The starting design is a nanobody against a phospholipid/glycerol acyltransferase domain-containing protein from Pseudomonadota. None of these binders has been made or tested, so every structure and outcome is a prediction.

Target: MFRYLVNKFIKLDYVKDLYKEKYDELKQTHNFWAKVLEYLKITYSVNSLENIPDKGPVIIVSNHPFGLLDGLIISSIVSNIRNDYRILINQEITQIDLIKKYLLPIKFSEITEDIKNNIKSKKNAIKFVNDGGLLILFPSGEVATSKFIFDEPKERNWKPLVGSIIKKTDCKIIPVYFKGKNSFLFQAIGFLSDPLRRVLFIRELLNKSKNNFSLKIGKSINSKKFIDWNNSRVADYLKKQVLELN

Starting design: EVQLVESGGGLVQPGGSLRLSCAASGFRFPIPFLSWVRQAPGKGLEWIGRIFNPENILYNPSLKSLVTISRDNSKNTLYLQMNSLRAEDTATYYCAREKEFHMYYDGNIDELAYWGQGTTVTVSS

In silico complex, binder last:
């Protein structure tokens, strides 16, 4: 296995060259995310797709069991419905120019220097939603993981930031649940910083397994419900609503 | 409840054109995806294509030069435009829907859960 993985990593320049070869096709493609999923040989099935509004202010909140794949799949679904969406993500993905216009970089952190940087990104997210846009966020800020390598992975506690954004918006909140639990494999992907290397690694690790992912979309929740709630209560409530779609 | 009603079938001469309609109720466009399927007399079902939106239309590769799928969300109506019709295009034409949305759909008829009653097209001189 180790020698196999080393040989695959030698081919990382190949993935960068493939991206350059496909660049014009990807630039002209309406749904960039769907092409990445096609490359990864990933499919999905989704119930109640009609619950996502095709216009107007929306916040999608989702559990985060599979890391990069969660964003790819939800963004592919949303891109088929509307083009006025943004994704709150960690900054490392912003290097890919064809998706940069959909990204709002943010750090789900309580460190003081990150809070200052997040003030601008949070204001931009709130304004985008109140202007009628759709915002996608994973309120845990991290992939579901185990505390120890042999423990069962669990969805992390959701960060109060989700509450602070929602309470300043007037929108429909759409809970989305990814069915299933991550493997040790998906936890290891988090050590790769290069998004293109993450895609290559995911493809090589999934090539011999079933690659269909199931999602459930819940009914909308009016953001005004939370006007008098503290931010942690909002996060806990929405986490419960997402996990109860199981 | 999902209801699909096809119309626009009839007799047409070879080389002619015909537009079929499928009126849909019980769900909201553009979110629900719809397929056209046909069955020639004595033959199996043949998937024609699926539309999600105007930028996400899948066609059976063998038929894509012969047909155009479109929709009118204001009327909840799906269309199948057929041109240069041949005798082998004689069939009953159905609109149909998967129970769940599947990202990749290769025309597997077994995935289609909701069907209209069909409209018959006869291509004959």
């Amino acid at each position: 296995m180790f020698r196999y993985l080393v040989n695959k990593f030698i081919k990382l320049d190949y993935v960068k060259d493939l991206y350059k070869e496909k660049y014009d096709e990807l630039k002209q493609t309406h749904n960039f995310w769907a092409k990445v999923l096609e490359y990864l040989k990933i499919t999905y099935s989704v119930n109640s797709l009609e619950n996502i509004p095709d216009k107007g202010p929306v916040i999608i909140v989702s559990n985060h069991p599979f890391g990069l794949l969660d964003g790819l799949i939800i963004s592919s679904i949303v891109s088929n419905i509307r083009n006025d969406y943004r994704i709150l993500i960690n900054q490392e993905i912003t290097q890919i120019d064809l998706i940069k216009k959909y990204l709002l970089p943010i750090k789900f952190s309580e460190i003081t220097e990150d809070i200052k940087n997040n003030i601008k990104s949070k204001k931009n997210a709130i304004k985008f939603v109140n202007d009628g846009g759709l915002l996608i966020l994973f309120p845990s800020g991290e992939v579901a993981t185990s505390k120890f390598i042999f423990d069962e992975p669990k969805e992390r506690n959701w960060k109060p930031l989700v509450g602070s954004i929602i309470k300043k918006t007037d929108c429909k909140i759409i809970p989305v649940y990814f069915k299933g639990k991550n493997s040790f494999l998906f936890q290891a992907i988090g050590f790769l910083s290069d998004p293109l290397r993450r895609v290559l690694f995911i493809r090589e690790l999934l090539n011999k397994s079933k690659n269909n992912f199931s999602l459930k979309i819940g009914k909308s929740i009016n953001s005004k419900k939370f006007i008098d709630w503290n931010n942690s209560r909002v996060a806990d409530y929405l986490k419960k609503q997402v996990l109860e779609l199981n | 409840e999902v209801q699909l009603v096809e119309s626009g079938g009839g007799l047409v001469q070879p080389g002619g054109s015909l537009r079929l309609s499928c009126a849909a109720s019980g769900f909201r466009f553009p979110i629900p995806f719809l397929s056209w399927v046909r069955q020639a007399p004595g033959k199996g079902l043949e998937w024609i294509g699926r539309i999600f939106n105007p930028e996400n239309i899948l066609y059976n590769p063998s038929l894509k030069s012969l047909v155009t799928i479109s929709r009118d969300n204001s009327k909840n109506t799906l269309y199948l435009q057929m041109n240069s019709l041949r005798a082998e295009d004689t069939a009953t034409y159905y609109c149909a829907r998967e129970k769940e949305f599947h990202m990749y759909y290769d025309g597997n008829i077994d995935e289609l859960a909701y069907w209209g009653q069909g409209t018959t097209v006869t291509v004959s001189s």

Numbering runs sequentially along each chain, and residues are the binder's unless marked as the target's. CDR3 lies along a target strand, with F101 and M103 forming backbone hydrogen bonds to target V46 and Y44. In CDR2, F52 rests against target L49, N80 and I81, while E55 hydrogen-bonds to target H30. In CDR1, R28 forms a salt bridge with target D54. This design is the initial running best.

## Design 1

What does F52L do in CDR2?

Result: The design ranks lower. No reliable pose emerges for leucine, which may be too small to replace the ring against target L49, N80 and I81 in this setting.

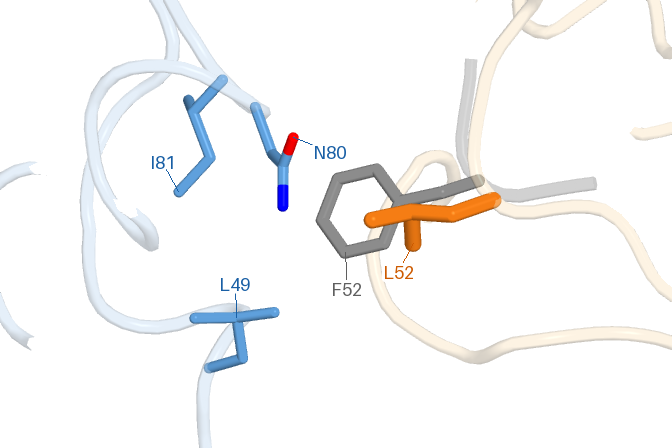
F52L, with the old side chain gray, the new one orange, and target L49, N80 and I81 blue. The close-ups each come from a single predicted structure, whose polar contacts are dashed; the description keeps to bonds found in a majority of the models.

## Design 2

How do F52Q and E55T in CDR2 fare with F101M in CDR3?

Result: Together they are predicted to weaken binding. They remove the glutamate bonded to target H30 and two rings touching target L49. Lost nonpolar packing is a plausible cause, but the pose is uncertain and the effects cannot be separated.

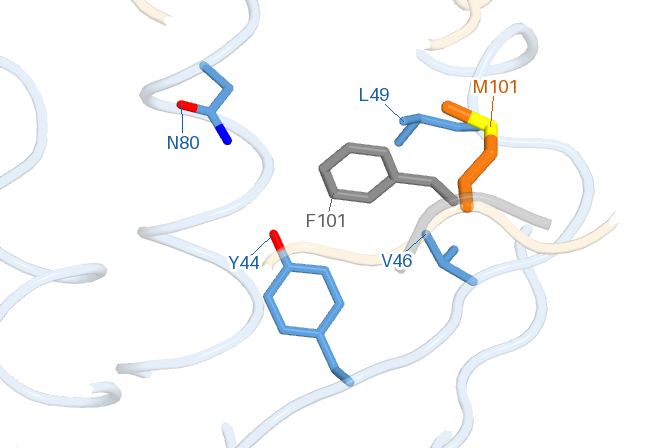
F101M laid onto the earlier pose, beside target Y44, V46, L49 and N80.

## Design 3

What if I31N in CDR1 joins H102L and M103Q in CDR3?

Result: This combination ranks lower. Beforehand, I31 has no stable contact, H102 grazes target Y44 and S45, and M103 lies against target L37 and Y44. Polar glutamine may suit that last patch poorly, though no dependable pose supports this.

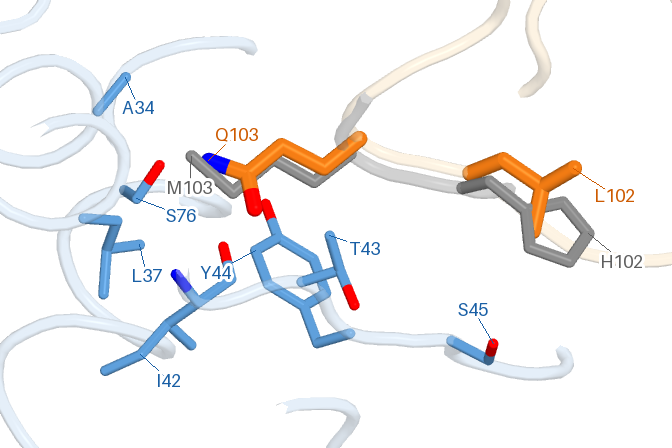
M103Q and H102L near target L37, Y44 and S45.

## Design 4

How does I31Y alone affect CDR1?

Result: Predicted binding weakens. Isoleucine has no lasting contact to lose, and the tyrosine variant cannot be placed reliably, so the contacts offer no explanation.

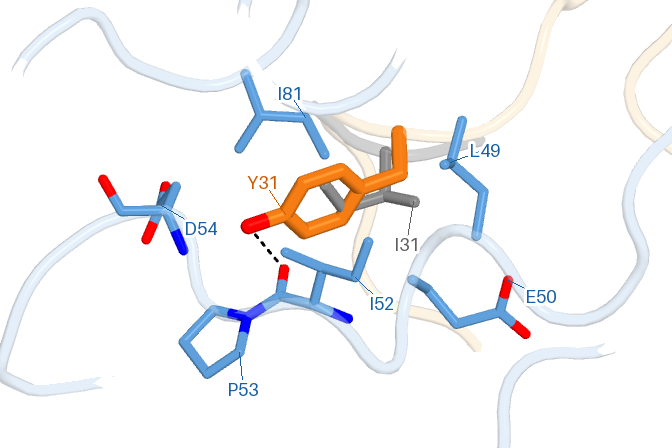
I31Y near target L49, E50, I52 and I81.

## Design 5

What follows from N56T in CDR2 with M103F in CDR3?

Result: The pair ranks lower. N56 only brushes target N80, whereas M103 fits against target L37 and Y44. A rigid ring might fit there less easily than flexible methionine, but the pose is unresolved and either change could be responsible.

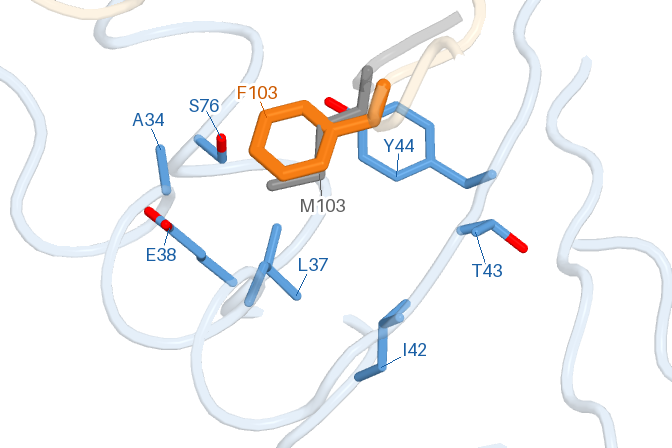
M103F beside target L37, E38 and Y44.

## Design 6

What does Y104R do in CDR3?

Result: It ranks higher and becomes the running best. Tyrosine rests on target T43, which arginine only grazes. The binder shifts, and M103 leaves target L37, but H102 now hydrogen-bonds to target S45, while Y105 meets target E38 and bonds to the backbone of target I42. The benefit probably comes through these neighbors.

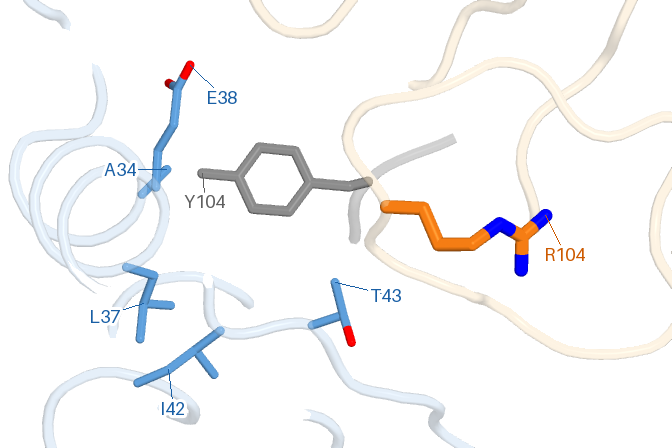
Y104R with target E38, I42 and T43.

## Design 7

With R104 in place, what about N56K in CDR2 and H102L in CDR3?

Result: The design ranks far lower. N56 has only a glancing contact with target N80, while H102 makes a hydrogen bond to target S45 that leucine's side chain cannot. That loss may matter, although the lysine could also contribute and no trustworthy pose is available.

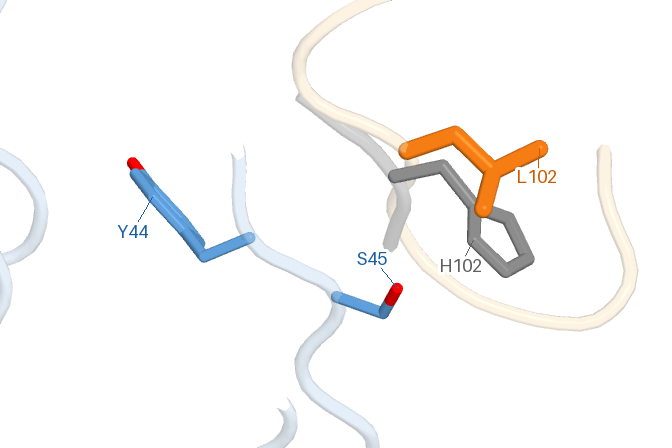
H102L beside target Y44 and S45.

## Design 8

What happens when two acids become amides, E55N in CDR2 and E100Q in CDR3?

Result: These changes are predicted to strengthen binding greatly, and both carry forward. Position 55 stays against target H30. Where E100 skims the strand, Q100 settles against target S45 and N47 and hydrogen-bonds to the latter, perhaps helped by an amide's ability to donate as well as accept.

The pose also moves. F29 reaches target P53, F33 reaches target L49, and R97 forms a salt bridge with target E50, while Y105 lets go of target E38, I42 and T43. Neither change can take sole credit.

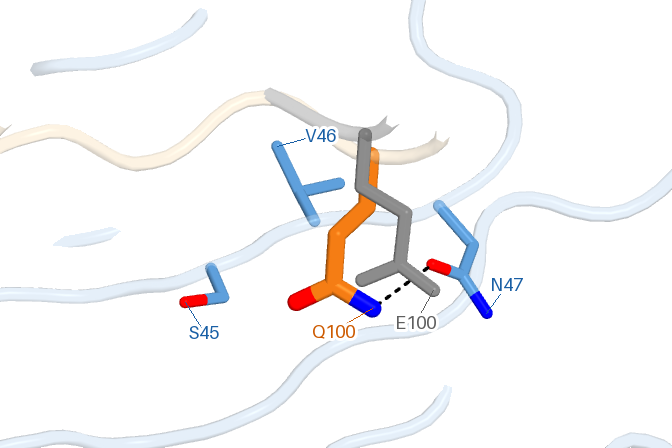
E100Q beside target S45, V46 and N47.

## Design 9

How does P32F in CDR1 compare?

Result: It ranks far below the running best. Proline nestles against target L49 and E50, but phenylalanine only brushes the latter. As the binder shifts, R28 gains bonds to the backbone of target E50 and I52. However, F29 leaves target P53, and F33 and F52 leave target L49, losses that seem to dominate here.

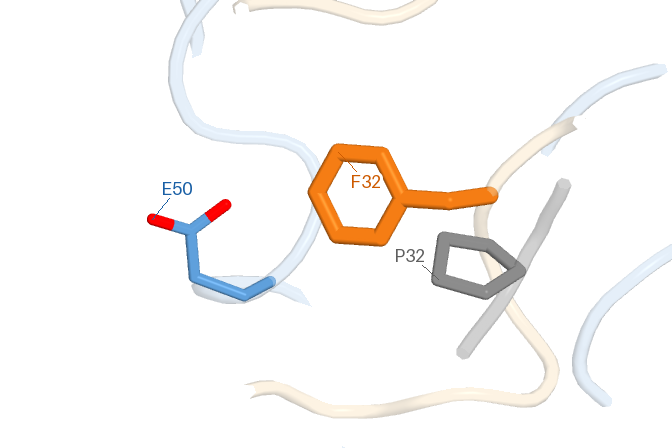
P32F near target E50, with the old binder laid onto the new pose.

## Design 10

What comes of N55E in CDR2 with Q100E and H102T in CDR3?

Result: Much weaker binding is predicted. E55 adds a bond to the backbone of target H30, but positions 100 and 102 lose their hydrogen bonds to target N47 and S45. The shifted pose restores some Y105 contacts while pulling F29 off target P53 and F52 off target I81. The lost strand bonds are a likely contributor.

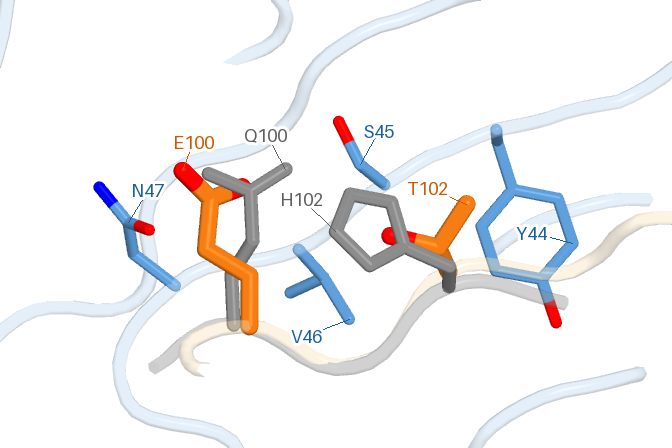
Q100E and H102T along target Y44, S45, V46 and N47.

## Design 11

Where does F52L in CDR2 rank when paired with Q100E in CDR3?

Result: The pair ranks lower. Leucine keeps target N80 but loses target L49 and I81, and glutamate gives up the bond to target N47. The binder shifts, bringing Y105 onto target E38 and K41 while N53 loses its bond to target N80. Either change could account for the decline.

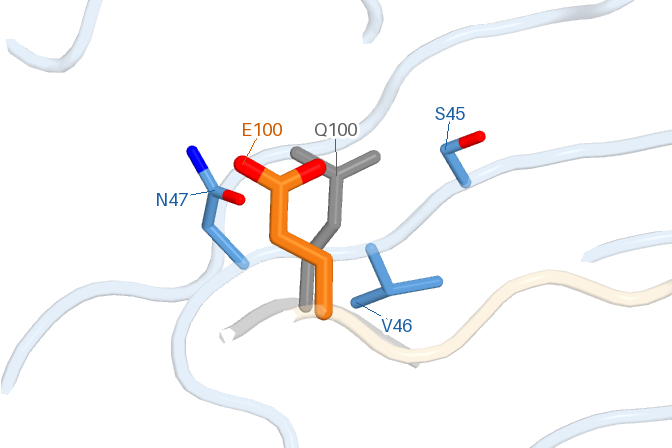
Q100E with target S45, V46 and N47.

## Design 12

What do P30K and P32F in CDR1 do alongside N55E in CDR2?

Result: The design ranks higher, so all three enter the running best. Position 30 trades packing against target D54 for a light touch on target I81. F32 again only grazes target E50, with the gains and losses described in design 9. E55 keeps contact with target H30, bonds to its backbone, and adds packing and a hydrogen bond to target T29.

Since P32F alone ranks far lower, its companions apparently compensate. Glutamate's longer reach may help, though its effect cannot be separated from the lysine's.

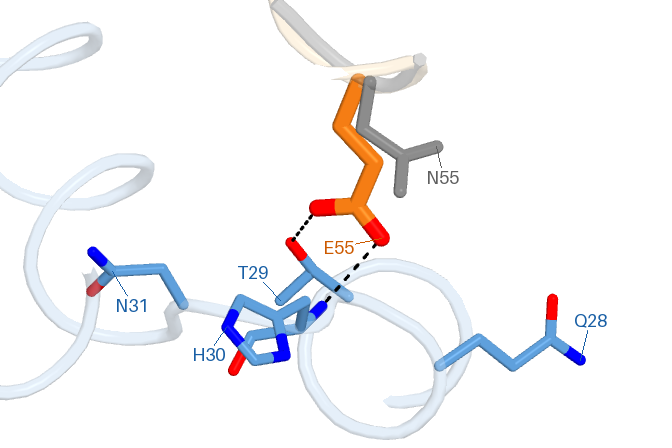
N55E near target T29, H30 and N31, with the old binder laid onto the new pose.

## Design 13

What is the effect of F101V in CDR3?

Result: It is predicted to weaken binding. Valine preserves the backbone bond to target V46 and packing against target V46 and L49, but no longer reaches target Y44. The larger ring appears to cover this nonpolar patch better.

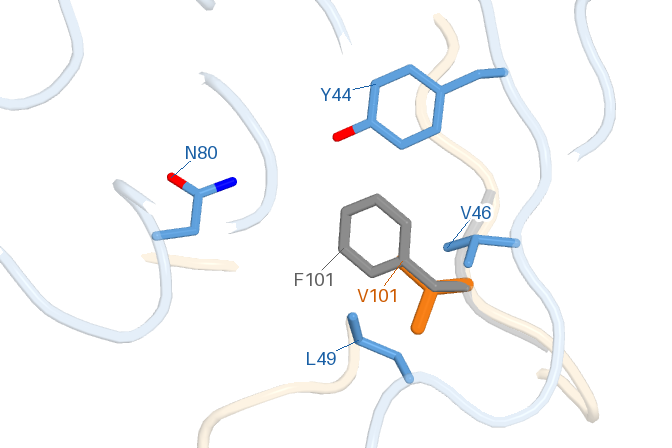
F101V among target Y44, V46, L49 and N80.

## Design 14

How does F52L in CDR2 fare on the current running best?

Result: It ranks higher and is kept. Both side chains rest on target N80. N53 gains a hydrogen bond to that residue, E55 swaps its bond to target T29 for one to the backbone of target N31, and R28 loses packing against target E50.

Unlike in designs 1 and 11, F52 has already left target L49 and I81. Shrinking it may therefore cost little and let CDR2 settle.

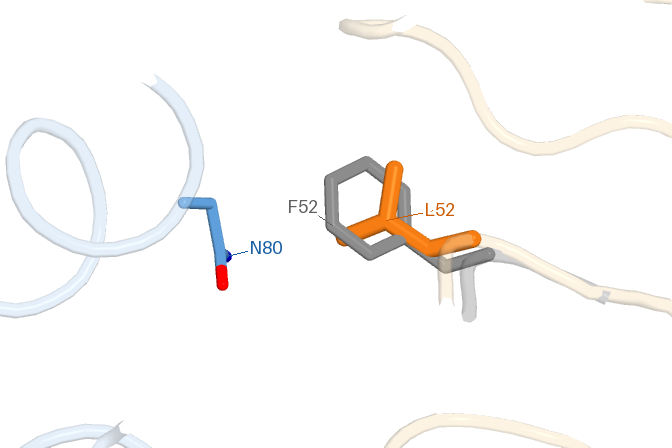
F52L beside target N80.

## Design 15

What about N56L in CDR2 with Q100E and E111A in CDR3?

Result: The ranking is about level, and the running best stays. L56 brushes target E38 where asparagine has no stable contact, and position 111 remains unengaged. E100 exchanges the hydrogen bond to target N47 for one to the backbone of target S48, but sits near the like-charged target E50. These effects may cancel.

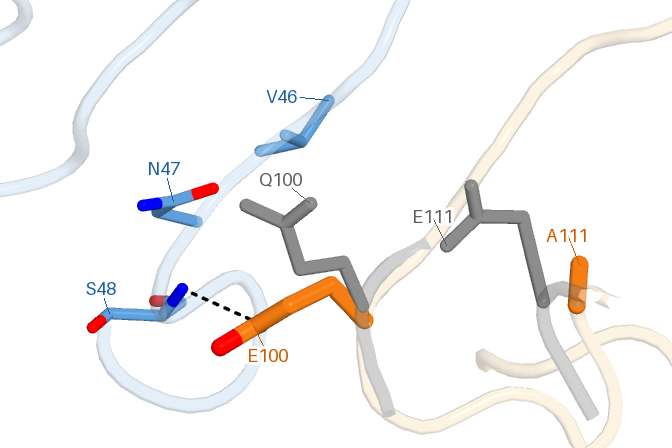
Q100E and E111A with target V46, N47 and S48.

## The overall best

Design 14 is the best of the series, ranking far above the start with a confidently predicted interface. It carries P30K, P32F, F52L, E100Q and Y104R, with position 55 back at glutamate.

Final design: EVQLVESGGGLVQPGGSLRLSCAASGFRFKIFFLSWVRQAPGKGLEWIGRILNPENILYNPSLKSLVTISRDNSKNTLYLQMNSLRAEDTATYYCAREKQFHMRYDGNIDELAYWGQGTTVTVSS

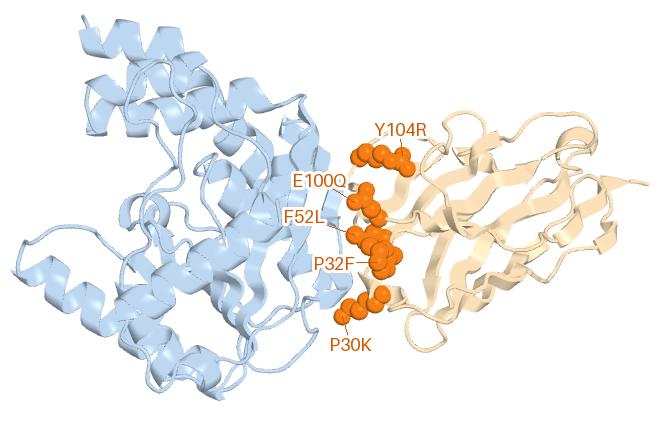
The final complex, with the target pale blue, the binder pale orange, and side chains that differ from the start as orange spheres.

## What this target wants

The predictions favor a CDR3 paired with the target strand through the backbones of positions 101 and 103. They prefer a large aromatic at 101, spanning target Y44, V46 and L49. Grouped changes suggest a neutral amide at 100 for target N47, a hydrogen-bonding histidine at 102 for target S45, and flexible methionine at 103. Arginine is preferred to tyrosine at 104, beside Y105, which covers target E38 and K41 through T43.

In the best model, E55 reaches the target loop around H30, L52 and N53 meet target N80, and R28 and K30 bond to the target backbone. Position 52 favors phenylalanine while it reaches target L49 and I81, and leucine once it meets only target N80.

The predictions argue against shrinking F101, placing tyrosine at 31 or introducing P32F alone. Less certainly, they disfavor giving up hydrogen bonds to the strand without a replacement.